# Fitting an antibody to an acyl carrier protein

How can a binder cover a surface where exposed hydrocarbon lies beside charged side chains? Burying nonpolar groups is generally favorable, but taking water away from a charge is costly unless a partner replaces it. The acyl carrier protein from Paenibacillus poses this problem to an antibody Fv at a largely helical site.

Target sequence: MELSKENIKQLISNVIEVTGEEGADTPLVIGDDVPLDTLGLDSMSFIRLILAIEQAFGIEFADEALMMENFETVNKIVEHVAKVTMVQPSP

Starting design: VH: QVQLVQSGAEVKKPGASVKVSCKASGYTSTSYLINWVRQAPGQGLEWIGWIFMKYPYPKYNEKFKGRVTMTRDTSISTAYMELSRLRSDDTAVYYCATQSFYEDESHDYWGQGTLVTVSS VL: DIQMTQSPSSLSASVGDRVTITCKASQNISNFPAWFQQKPGKAPKALIYSATKLQSGVPSRFSGSGSGTDFTLTISSLQPEDFATYYCQQNEAGLFTFGQGTKLEIK

Here is the predicted structure of the unmutated complex.
């Protein structure tokens, strides 16, 4: 998968829809710097997101890279994945 | 086939700590949880917490926060649950149980249980 | 915290009976509870996960249903090996809670 904010937002949306019970009528708006825990993501959802990212980009995060602050926002996720893959993210 | 093997029974005095191990064999990745569940004699099941084998930070039942620590060693596919400041009502059989995230939904494996007896 | 209340806490039934065990959540839950069977001296065994899906190797006489706060495990024709204690379990927001259990005894 190409590393971009849009693709990261899609992965987040997929995780929320799998775990989301409500939100059938509410469109998910994901800002680049919005803390994802304000969108209803909990510790289980973050694990699902981490696994989705690893699968999508063919990577495996090291233990020390699995800090919650690295996955707090779309921008932080893009920066973190770019660092692990050594790939420049698409604007 | 997944198999969970727990450490043996333990007898402890009040105020001590116990560390129970759970070795999981048969997994080819670390993309699974280990739940810890206990059952006091004649009582129901009580969830203690879980640890994701890939993610180093566990989730605890609030009842046990401050007394429980869950860790894992992925190199030997082993999870640990340590319960401190033991009291007599911590006497129970302690189970580990797996949950897979990416796999088919039919996987549910339990360890054989570890009896922890806390007596003065 | 979401509490799960099972009813009845025990029941007696005969082989061939239809048995229904209910589990009530203290608030609406979106993840269907799992159901577990436990025989004396043994670890629990999952019967139903993810709403109505049977675990591999579980007989089709077991079924789960429900929504919102009210959930049911049904055994359509009770067999001798079905006498056990049954637990429901919810996992909303990554926090797991068991019901208190229902002991199913032979008449």
């Amino acid at each position: 998968m190409e590393l971009s904010k849009e693709n990261i937002k899609q992965l987040i949306s997929n995780v929320i829809e799998v775990t989301g019970e409500e939100g059938a009528d509410t469109p998910l708006v994901i800002g680049d710097d919005v803390p994802l825990d304000t969108l209803g993501l909990d510790s289980m959802s973050f694990i699902r997101l981490i696994l989705a990212i690893e699968q999508a980009f063919g990577i495996e995060f090291a233990d020390e890279a699995l800090m919650m602050e690295n996955f707090e926002t779309v921008n932080k996720i893009v920066e973190h994945v770019a660092k692990v893959t050594m790939v420049q993210p698409s604007p | 086939q997944v198999q969970l093997v727990q450490s043996g029974a333990e007898v402890k005095k009040p105020g001590a700590s116990v560390k129970v191990s759970c070795k999981a064999s048969g997994y080819t990745s670390t993309s699974y949880l280990i739940n810890w569940v206990r059952q006091a004699p004649g009582q129901g099941l009580e969830w203690i917490g879980w640890i994701f084998m890939k993610y180093p930070y566990p989730k605890y039942n609030e009842k046990f926060k401050g007394r429980v620590t869950m860790t894992r060693d992925t190199s030997i596919s082993t999870a640990y649950m340590e319960l401190s400041r033991l009291r007599s009502d911590d006497t129970a059989v302690y189970y580990c149980a797996t949950q897979s995230f990416y796999e088919d939904e039919s996987h549910d494996y339990w360890g054989q249980g570890t009896l922890v007896t806390v007596s003065s | 915290d979401i509490q799960m209340t099972q009813s009845p806490s025990s029941l007696s039934a005969s082989v061939g009976d239809r048995v229904t065990i209910t589990c009530k959540a203290s608030q609406n839950i979106s993840n269907f509870p799992a159901w577990f069977q436990q025989k004396p001296g043994k670890a629990p065994k999952a019967l139903i996960y993810s709403a109505t899906k049977l675990q591999s190797g579980v007989p089709s006489r077991f079924s789960g249903s429900g929504s919102g706060t009210d959930f049911t495990l049904t055994i359509s024709s009770l067999q001798p090996e079905d006498f056990a204690t049954y637990y429901c379990q919810q996992n909303e927001a990554g926090l797991f809670t068991f019901g208190q259990g229902t002991k199913l005894e032979i008449k």

Every structure and every effect on binding described here comes from computation, not measurement. Numbering runs sequentially along each chain. Binder residues carry the label VH or VL, and unlabelled residues belong to the target.

In the starting model, VH Leu33, VH Trp50 and VL Phe96 gather around target Met44. VH Phe52, VH Tyr55 and VH Phe101 lie against Ile47, while VH Lys54 pairs with Glu54 and Glu60. Each variant is made from, and compared with, the best design so far, called the working design.

## 1. VH Phe101Ile and VL Ser30Glu

What follows when a CDR-H3 ring becomes a branched chain and CDR-L1 gains an acid?

Result: Predicted binding is stronger, and both edits enter the working design. VH Ile101 keeps the ring's contacts with Met44, Ile47 and Arg48, gives up Leu51, and adds a backbone hydrogen bond to Arg48. VH Tyr102 shifts from Leu51 to Arg48, and VH Pro56 meets Asp63. VL Glu30 loses serine's contact with Glu21. A better fit around Arg48 may explain the gain, though neither edit is tested alone.

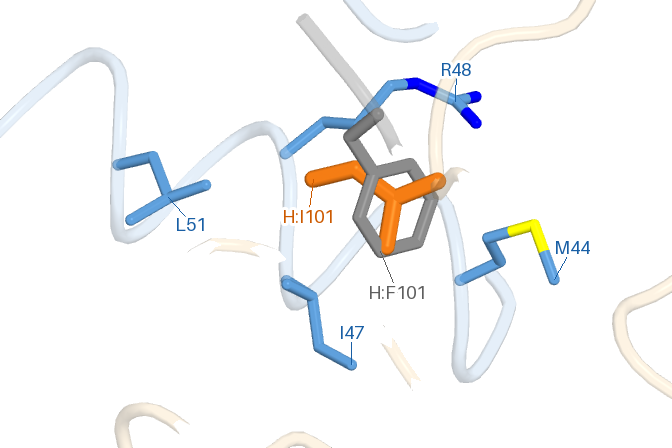
VH Phe101Ile near Met44, Ile47, Arg48 and Leu51, with the old binder overlaid on the new pose, the old side chain gray, the new orange and target residues blue. Only one of the repeated predictions is pictured each time, with dashes for its possible hydrogen bonds; the discussion ignores those that don't recur across predictions.

## 2. VH Tyr57Phe and VL Asn31Lys

How does the design respond to losing a hydroxyl and gaining a positive charge?

Result: Predicted affinity is higher, so both edits are carried forward. VH Tyr57 lies against Ser43, Phe46 and Met68, whereas phenylalanine settles on Ile47, Ile50 and Leu66. This wholly nonpolar patch plausibly suits a ring with no hydroxyl to bury. VH Ile101 leaves Ile47. VL position 31 makes no lasting contact either way, although its new charge could help at a distance on this acidic target.

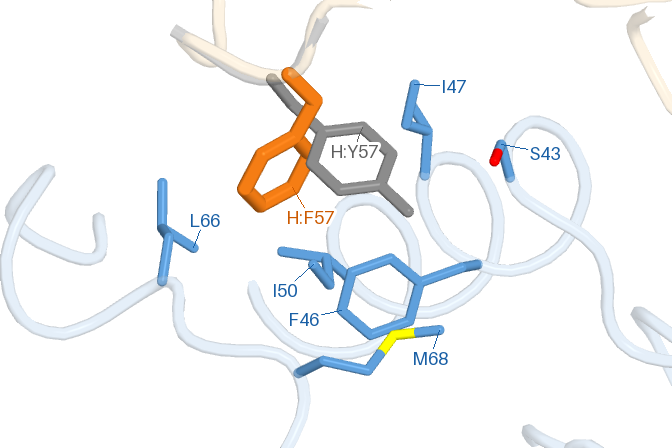
VH Tyr57Phe among Ser43, Phe46, Ile47, Ile50, Leu66 and Met68.

## 3. VH Ile101Met and VL Glu30Gly

What do a flexible methionine and a glycine bring?

Result: The pair is predicted to diminish binding and is dropped. VH Met101 keeps the backbone hydrogen bond to Arg48 but rests against Ile47 instead, and VH Tyr102 also loses Arg48. VL position 30 has no steady partner before or after, so reduced packing around the arginine is a possible cause.

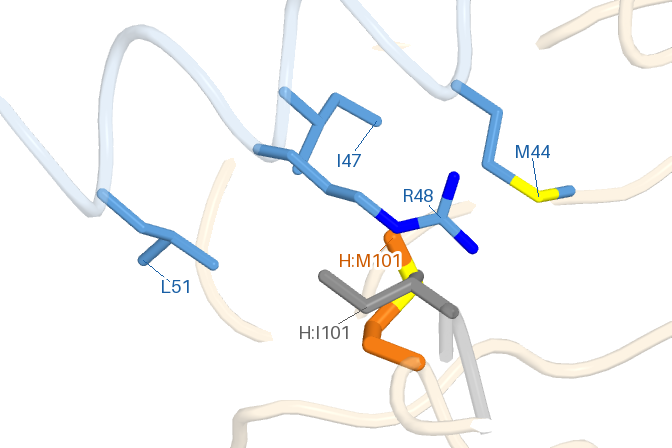
VH Ile101Met beside Met44, Ile47, Arg48 and Leu51.

## 4. VL Glu30Gly and VL Phe32Tyr

What if the same glycine comes with a nearby tyrosine?

Result: Predicted binding is essentially unchanged, and the working design stands. Neither position engages the target steadily in either form. The apparent tolerance of glycine here points toward methionine as the liability in variant 3.

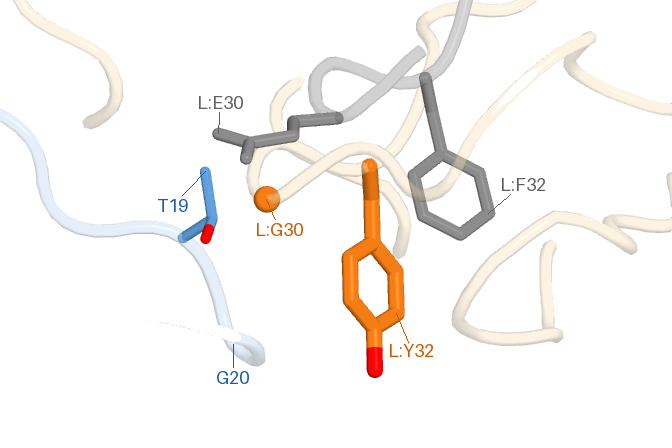
VL Glu30Gly and VL Phe32Tyr with Thr19 and Gly20.

## 5. VH Tyr55Gln and VH Phe57Pro

How do glutamine and proline compare with two CDR-H2 aromatics?

Result: Predicted affinity is much lower, and neither edit is kept. In the working design, both rings cover Ile47, Ile50 and Leu66, and VH Tyr55 also touches Leu51 and hydrogen-bonds to Glu54. The variant cannot be placed reliably on the target, so lost nonpolar coverage, or a backbone constrained by proline, is only an inference.

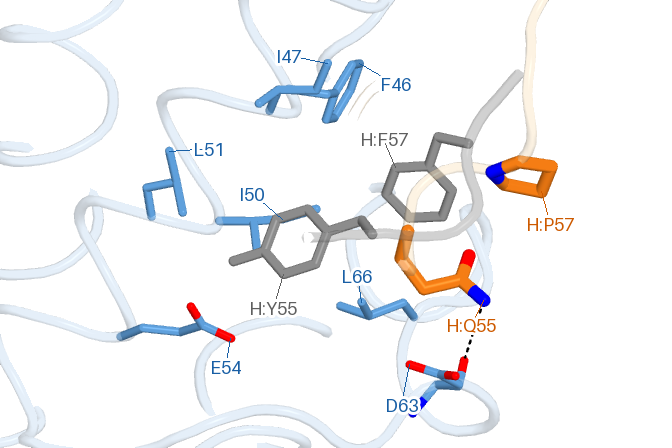
VH Tyr55Gln and VH Phe57Pro with Ile47, Ile50, Leu51, Glu54 and Leu66.

## 6. VH Phe57Asp and VH Tyr102Phe

What happens when one ring becomes an acid and another sheds its hydroxyl?

Result: Predicted binding is far weaker, and the variant is discarded. VH Asp57 disengages from Ile47, Ile50 and Leu66, a patch that offers a carboxylate nothing in exchange for its water. VH Tyr55 also loses Ile50, Leu51 and its hydrogen bond to Glu54, suggesting that disruption spreads along the loop. VH position 102 moves from Arg48 to Leu51, which may contribute.

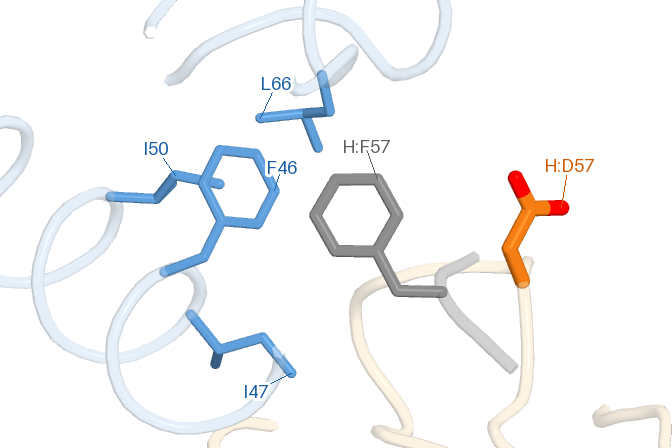
VH Phe57Asp with Phe46, Ile47, Ile50 and Leu66.

## 7. VH Phe52Met and VH Tyr55Leu

How do nonpolar chains perform in place of aromatic rings?

Result: These edits are predicted to diminish binding sharply and are not retained. VH Met52 holds Ile47 but loses Leu51. VH Leu55 still reaches Ile47, Ile50 and Leu66, but neither Leu51 nor Glu54, and it has no hydroxyl for the hydrogen bond. VH Ile101 stops packing against Arg48. Hydrophobicity alone seems insufficient here, with reach and shape probably mattering too.

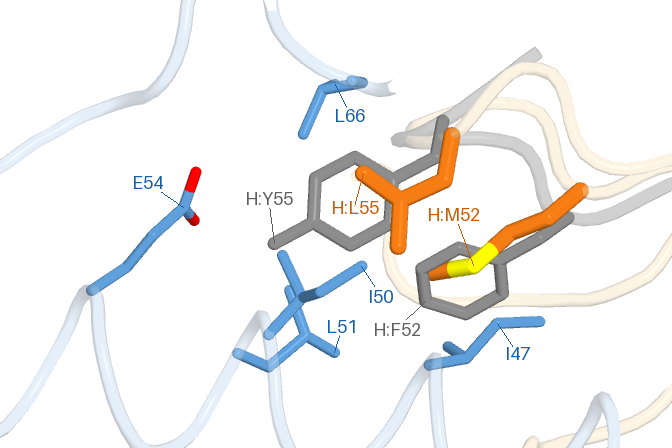
VH Tyr55Leu and VH Phe52Met near Ile47, Ile50, Leu51, Glu54 and Leu66.

## 8. VH Pro56Gly and VL Ala93Gly

What is the effect of placing a glycine in each of two loops?

Result: The pair is predicted to boost binding and joins the working design. VH position 56 loses a glancing contact with Leu66, while VL position 93 still only grazes Asp42. The contacts do not explain the gain. Glycine permits more backbone conformations and might let neighbors settle, but that is conjecture.

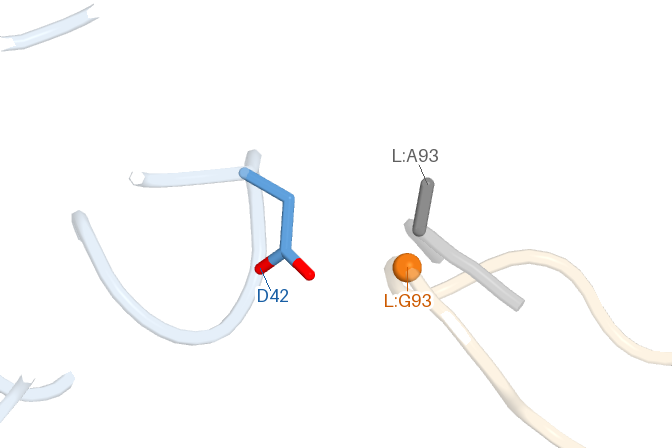
VL Ala93Gly beside Asp42.

## 9. VL Gly93Ser and VL Gly94Asp

What comes of giving adjacent CDR-L3 glycines polar side chains?

Result: Predicted affinity stays about level, so the glycines remain. VL Ser93 still just brushes Asp42. VL Asp94 turns light contact with Asp42 and Met44 into closer packing and hydrogen-bonds to the backbone of Ser43 and Met44. It also brings its negative charge close to Asp42, and that repulsion may cancel the benefit.

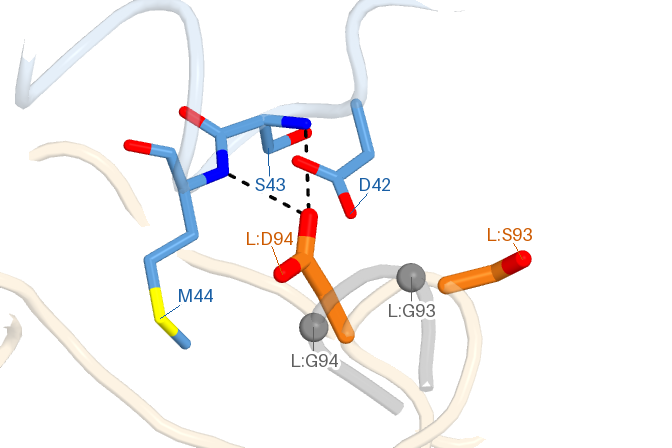
VL Gly94Asp and VL Gly93Ser near Asp42, Ser43 and Met44.

## 10. VH Phe57Asp and VH Ile101Thr

How does this aspartate fare when paired with a CDR-H3 threonine?

Result: Predicted binding is much weaker, and both edits are set aside. No dependable pose emerges. The edits remove the ring covering Ile47, Ile50 and Leu66 and shrink the hydrocarbon against Met44 and Arg48. VH Asp57 is a suspect shared with variant 6, though it is never tested alone.

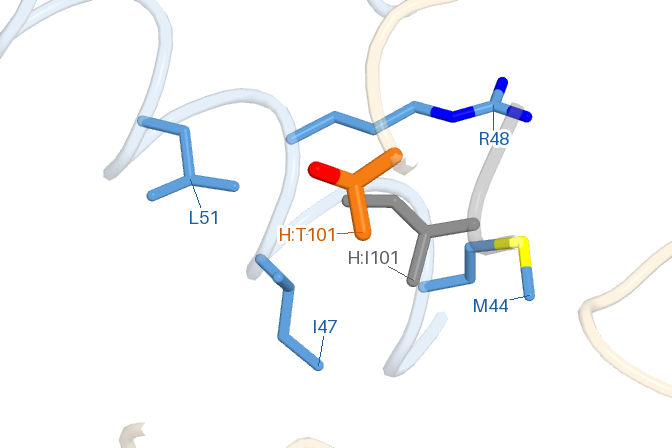
VH Ile101Thr with Met44, Ile47, Arg48 and Leu51.

## 11. VH Met53Phe and VL Phe32Tyr

What do an extra CDR-H2 ring and a CDR-L1 hydroxyl do?

Result: Predicted affinity is about the same, and neither is adopted. Both positions lack a steady target contact before and after. Although VH position 53 lies between two interface residues, sharing their loop does not make it part of the binding surface.

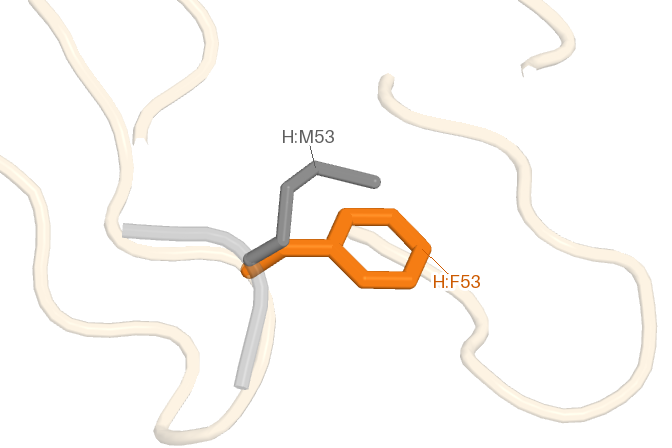
VH Met53Phe, with no target residue close enough to draw.

## 12. VH Tyr55Leu and VH Tyr102Phe

What if two tyrosines give way to purely nonpolar residues?

Result: Predicted affinity is far lower, so both tyrosines stay. VH Leu55 retains only Ile50, losing Ile47, Leu51, Leu66 and the bond to Glu54. VH Phe57 slips off Leu66, and VH Ile101 no longer packs against Arg48. VH Phe102 and VH Lys54 gain Leu51, apparently without compensating. Together with variant 7, this suggests that leucine poorly replaces VH Tyr55.

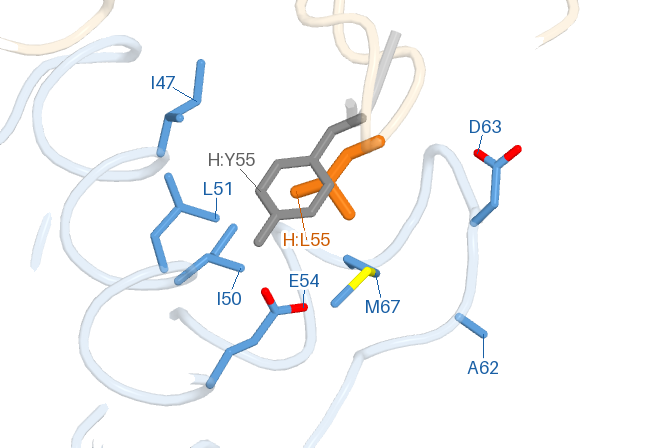
VH Tyr55Leu near Ile47, Ile50, Leu51 and Glu54.

## 13. VH Ile101Lys and VL Phe96Tyr

How does the interface take a charge in CDR-H3 and a hydroxyl in CDR-L3?

Result: The edits are predicted to diminish binding greatly and are dropped. Both original residues lie against Met44, and VH Ile101 also meets Arg48. The variant's pose is too uncertain to read, but lysine could repel the arginine, and either new polar group could be costly to bury beside methionine.

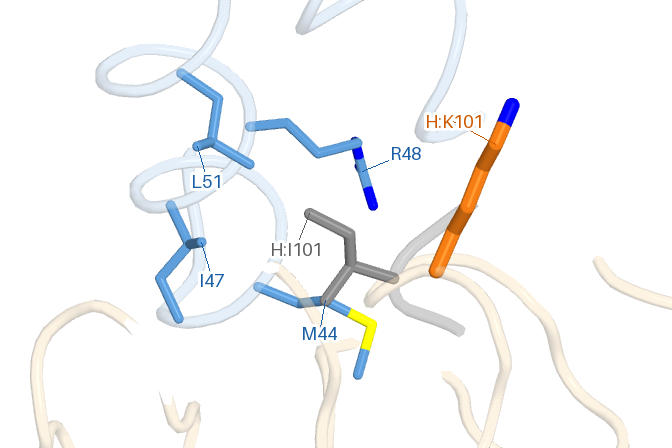
VH Ile101Lys, overlaid on the earlier design's pose, with Met44, Ile47, Arg48 and Leu51.

## 14. VH Leu33His and VL Phe96Leu

What happens when one leucine becomes histidine and another replaces a ring?

Result: Predicted binding is far weaker, leaving the working design unchanged. Both positions go from packing against Met44 to skimming it, with VH His33 also brushing Ile47. VH Ile101 loses its packing on Met44 and Arg48, while VL Gly93 gains a backbone hydrogen bond to Asp42. A more polar residue and a smaller one probably loosen the enclosure around Met44.

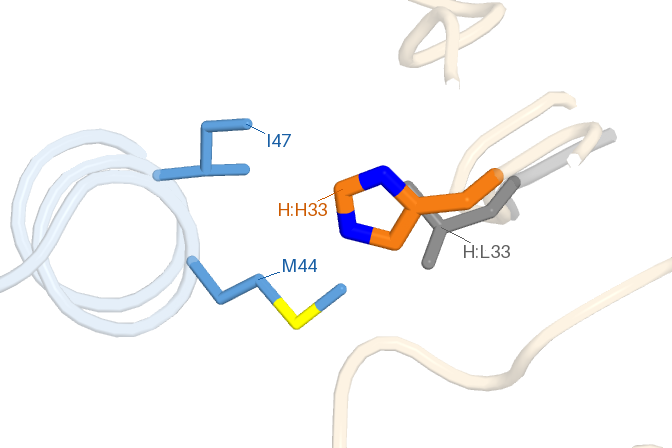
VH Leu33His beside Met44 and Ile47.

## 15. VL Gly94Val and VL Phe96Asp

How does CDR-L3 perform with a valine and an aspartate?

Result: Predicted affinity is lower, and neither edit is carried forward. VL Val94 loses glycine's faint contacts with Asp42 and Met44, and VL Asp96 gives up the ring's hold on Met44. VH Ile101 and VH Tyr102 both lose their packing against Arg48. A carboxylate is probably a poor neighbor for methionine, though valine may share responsibility.

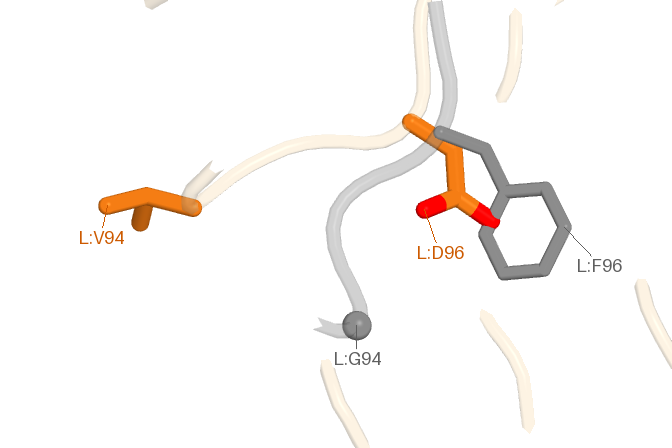
VL Gly94Val and VL Phe96Asp, with the old binder overlaid on the new pose and no target residue near enough to draw.

## 16. VH Tyr55Thr and VL Glu30Ala

What follows from a shorter hydroxyl-bearing side chain and one less acid?

Result: Predicted binding is much weaker, and the variant is set aside. Of tyrosine's partners, VH Thr55 keeps only Leu66, its hydroxyl presumably falling short of Glu54. VH Phe57 trades Leu66 for Ser43, VH Ile101 trades Met44 for Leu51, and VH Lys54 also gains Leu51. VL Ala30 removes a negative charge near Glu22, but any relief appears outweighed.

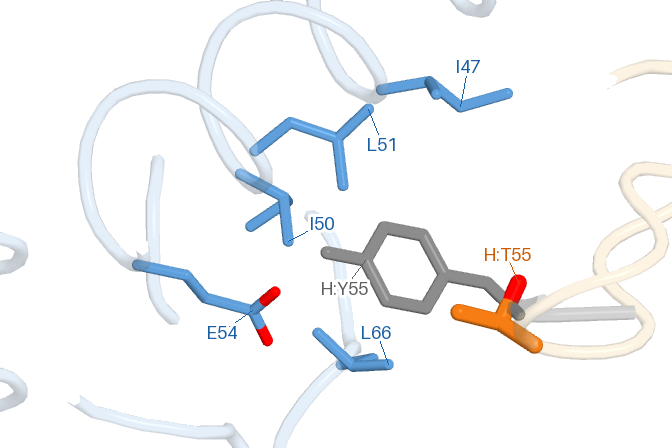
VH Tyr55Thr with Ile47, Ile50, Leu51, Glu54 and Leu66.

## 17. VH Ile101Met and VH Tyr102Ser

How do methionine and serine behave side by side in CDR-H3?

Result: Together they are predicted to diminish binding, and neither is kept. VH Met101 touches Ile47 and Arg48 but loses Met44 and the backbone hydrogen bond. VH Ser102 lacks tyrosine's contact with Arg48. As in variant 3, a less complete grip on this arginine may be the cost.

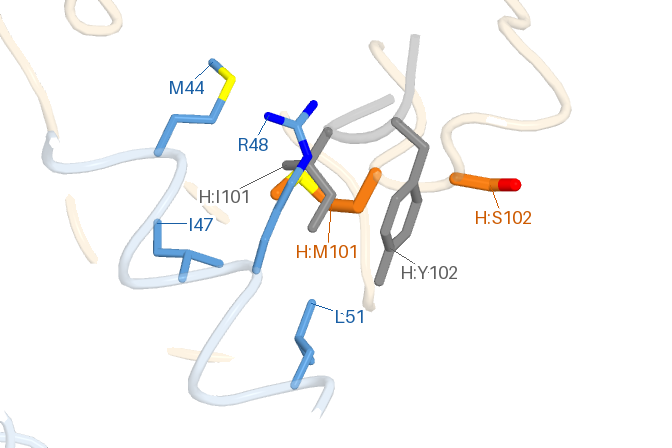
VH Ile101Met and VH Tyr102Ser near Met44, Ile47, Arg48 and Leu51.

## 18. VH Leu33Gln and VH Lys54Leu

What if a nonpolar position turns polar while a charged one turns nonpolar?

Result: Predicted affinity is much lower, and the working design stands. Glutamine places an amide where VH Leu33 meets Met44, and leucine cannot form the salt bridge from VH Lys54 to target Glu54. Either change could matter, and the variant yields no trustworthy pose to distinguish them.

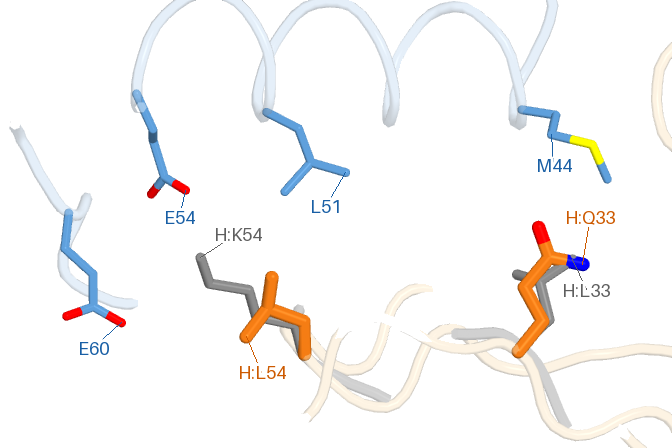
VH Lys54Leu and VH Leu33Gln, overlaid on the earlier design's pose, with Met44, Leu51, Glu54 and Glu60.

## The final design and what the target favors

The best design overall is variant 8: VH: QVQLVQSGAEVKKPGASVKVSCKASGYTSTSYLINWVRQAPGQGLEWIGWIFMKYGFPKYNEKFKGRVTMTRDTSISTAYMELSRLRSDDTAVYYCATQSIYEDESHDYWGQGTLVTVSS VL: DIQMTQSPSSLSASVGDRVTITCKASQNIEKFPAWFQQKPGKAPKALIYSATKLQSGVPSRFSGSGSGTDFTLTISSLQPEDFATYYCQQNEGGLFTFGQGTKLEIK

It carries VH Pro56Gly, VH Tyr57Phe, VH Phe101Ile, VL Ser30Glu, VL Asn31Lys and VL Ala93Gly. Its predicted binding is far stronger than that of the starting design, and its interface is modelled with moderate confidence.

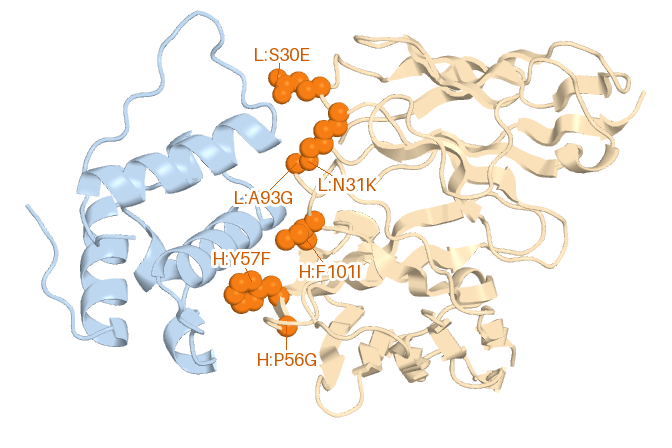
The whole final complex, with the target pale blue, the binder pale orange and side chains that differ from the start as orange spheres.

Because the edits come in pairs, preferences at single positions are inferences. The predictions favor aromatic coverage of target Ile47, Ile50, Leu51 and Leu66 by VH Phe52, VH Tyr55 and VH Phe57. Tyrosine seems especially suited to VH position 55, where its ring covers hydrocarbon and it hydrogen-bonds to Glu54. Every variant replacing it has much lower predicted affinity. VH Lys54 supplies a complementary charge to the same glutamate.

Around Met44, the models favor a nonpolar enclosure of VH Leu33, VH Ile101 and VL Phe96, alongside VH Trp50, which is never varied. At Arg48, they favor branched VH Ile101, with its backbone hydrogen bond, next to aromatic VH Tyr102. Glycines at VH position 56 and VL position 93 are favored as a pair, for reasons the contacts leave open.

The predictions argue against replacing the contacting CDR-H2 rings with nonaromatic side chains, putting an acid on the nonpolar patch, or making the partners of Met44 smaller or more polar. At the acidic rim, they suggest that new hydrogen bonds may bring no net gain if they also set a negative charge beside Asp42.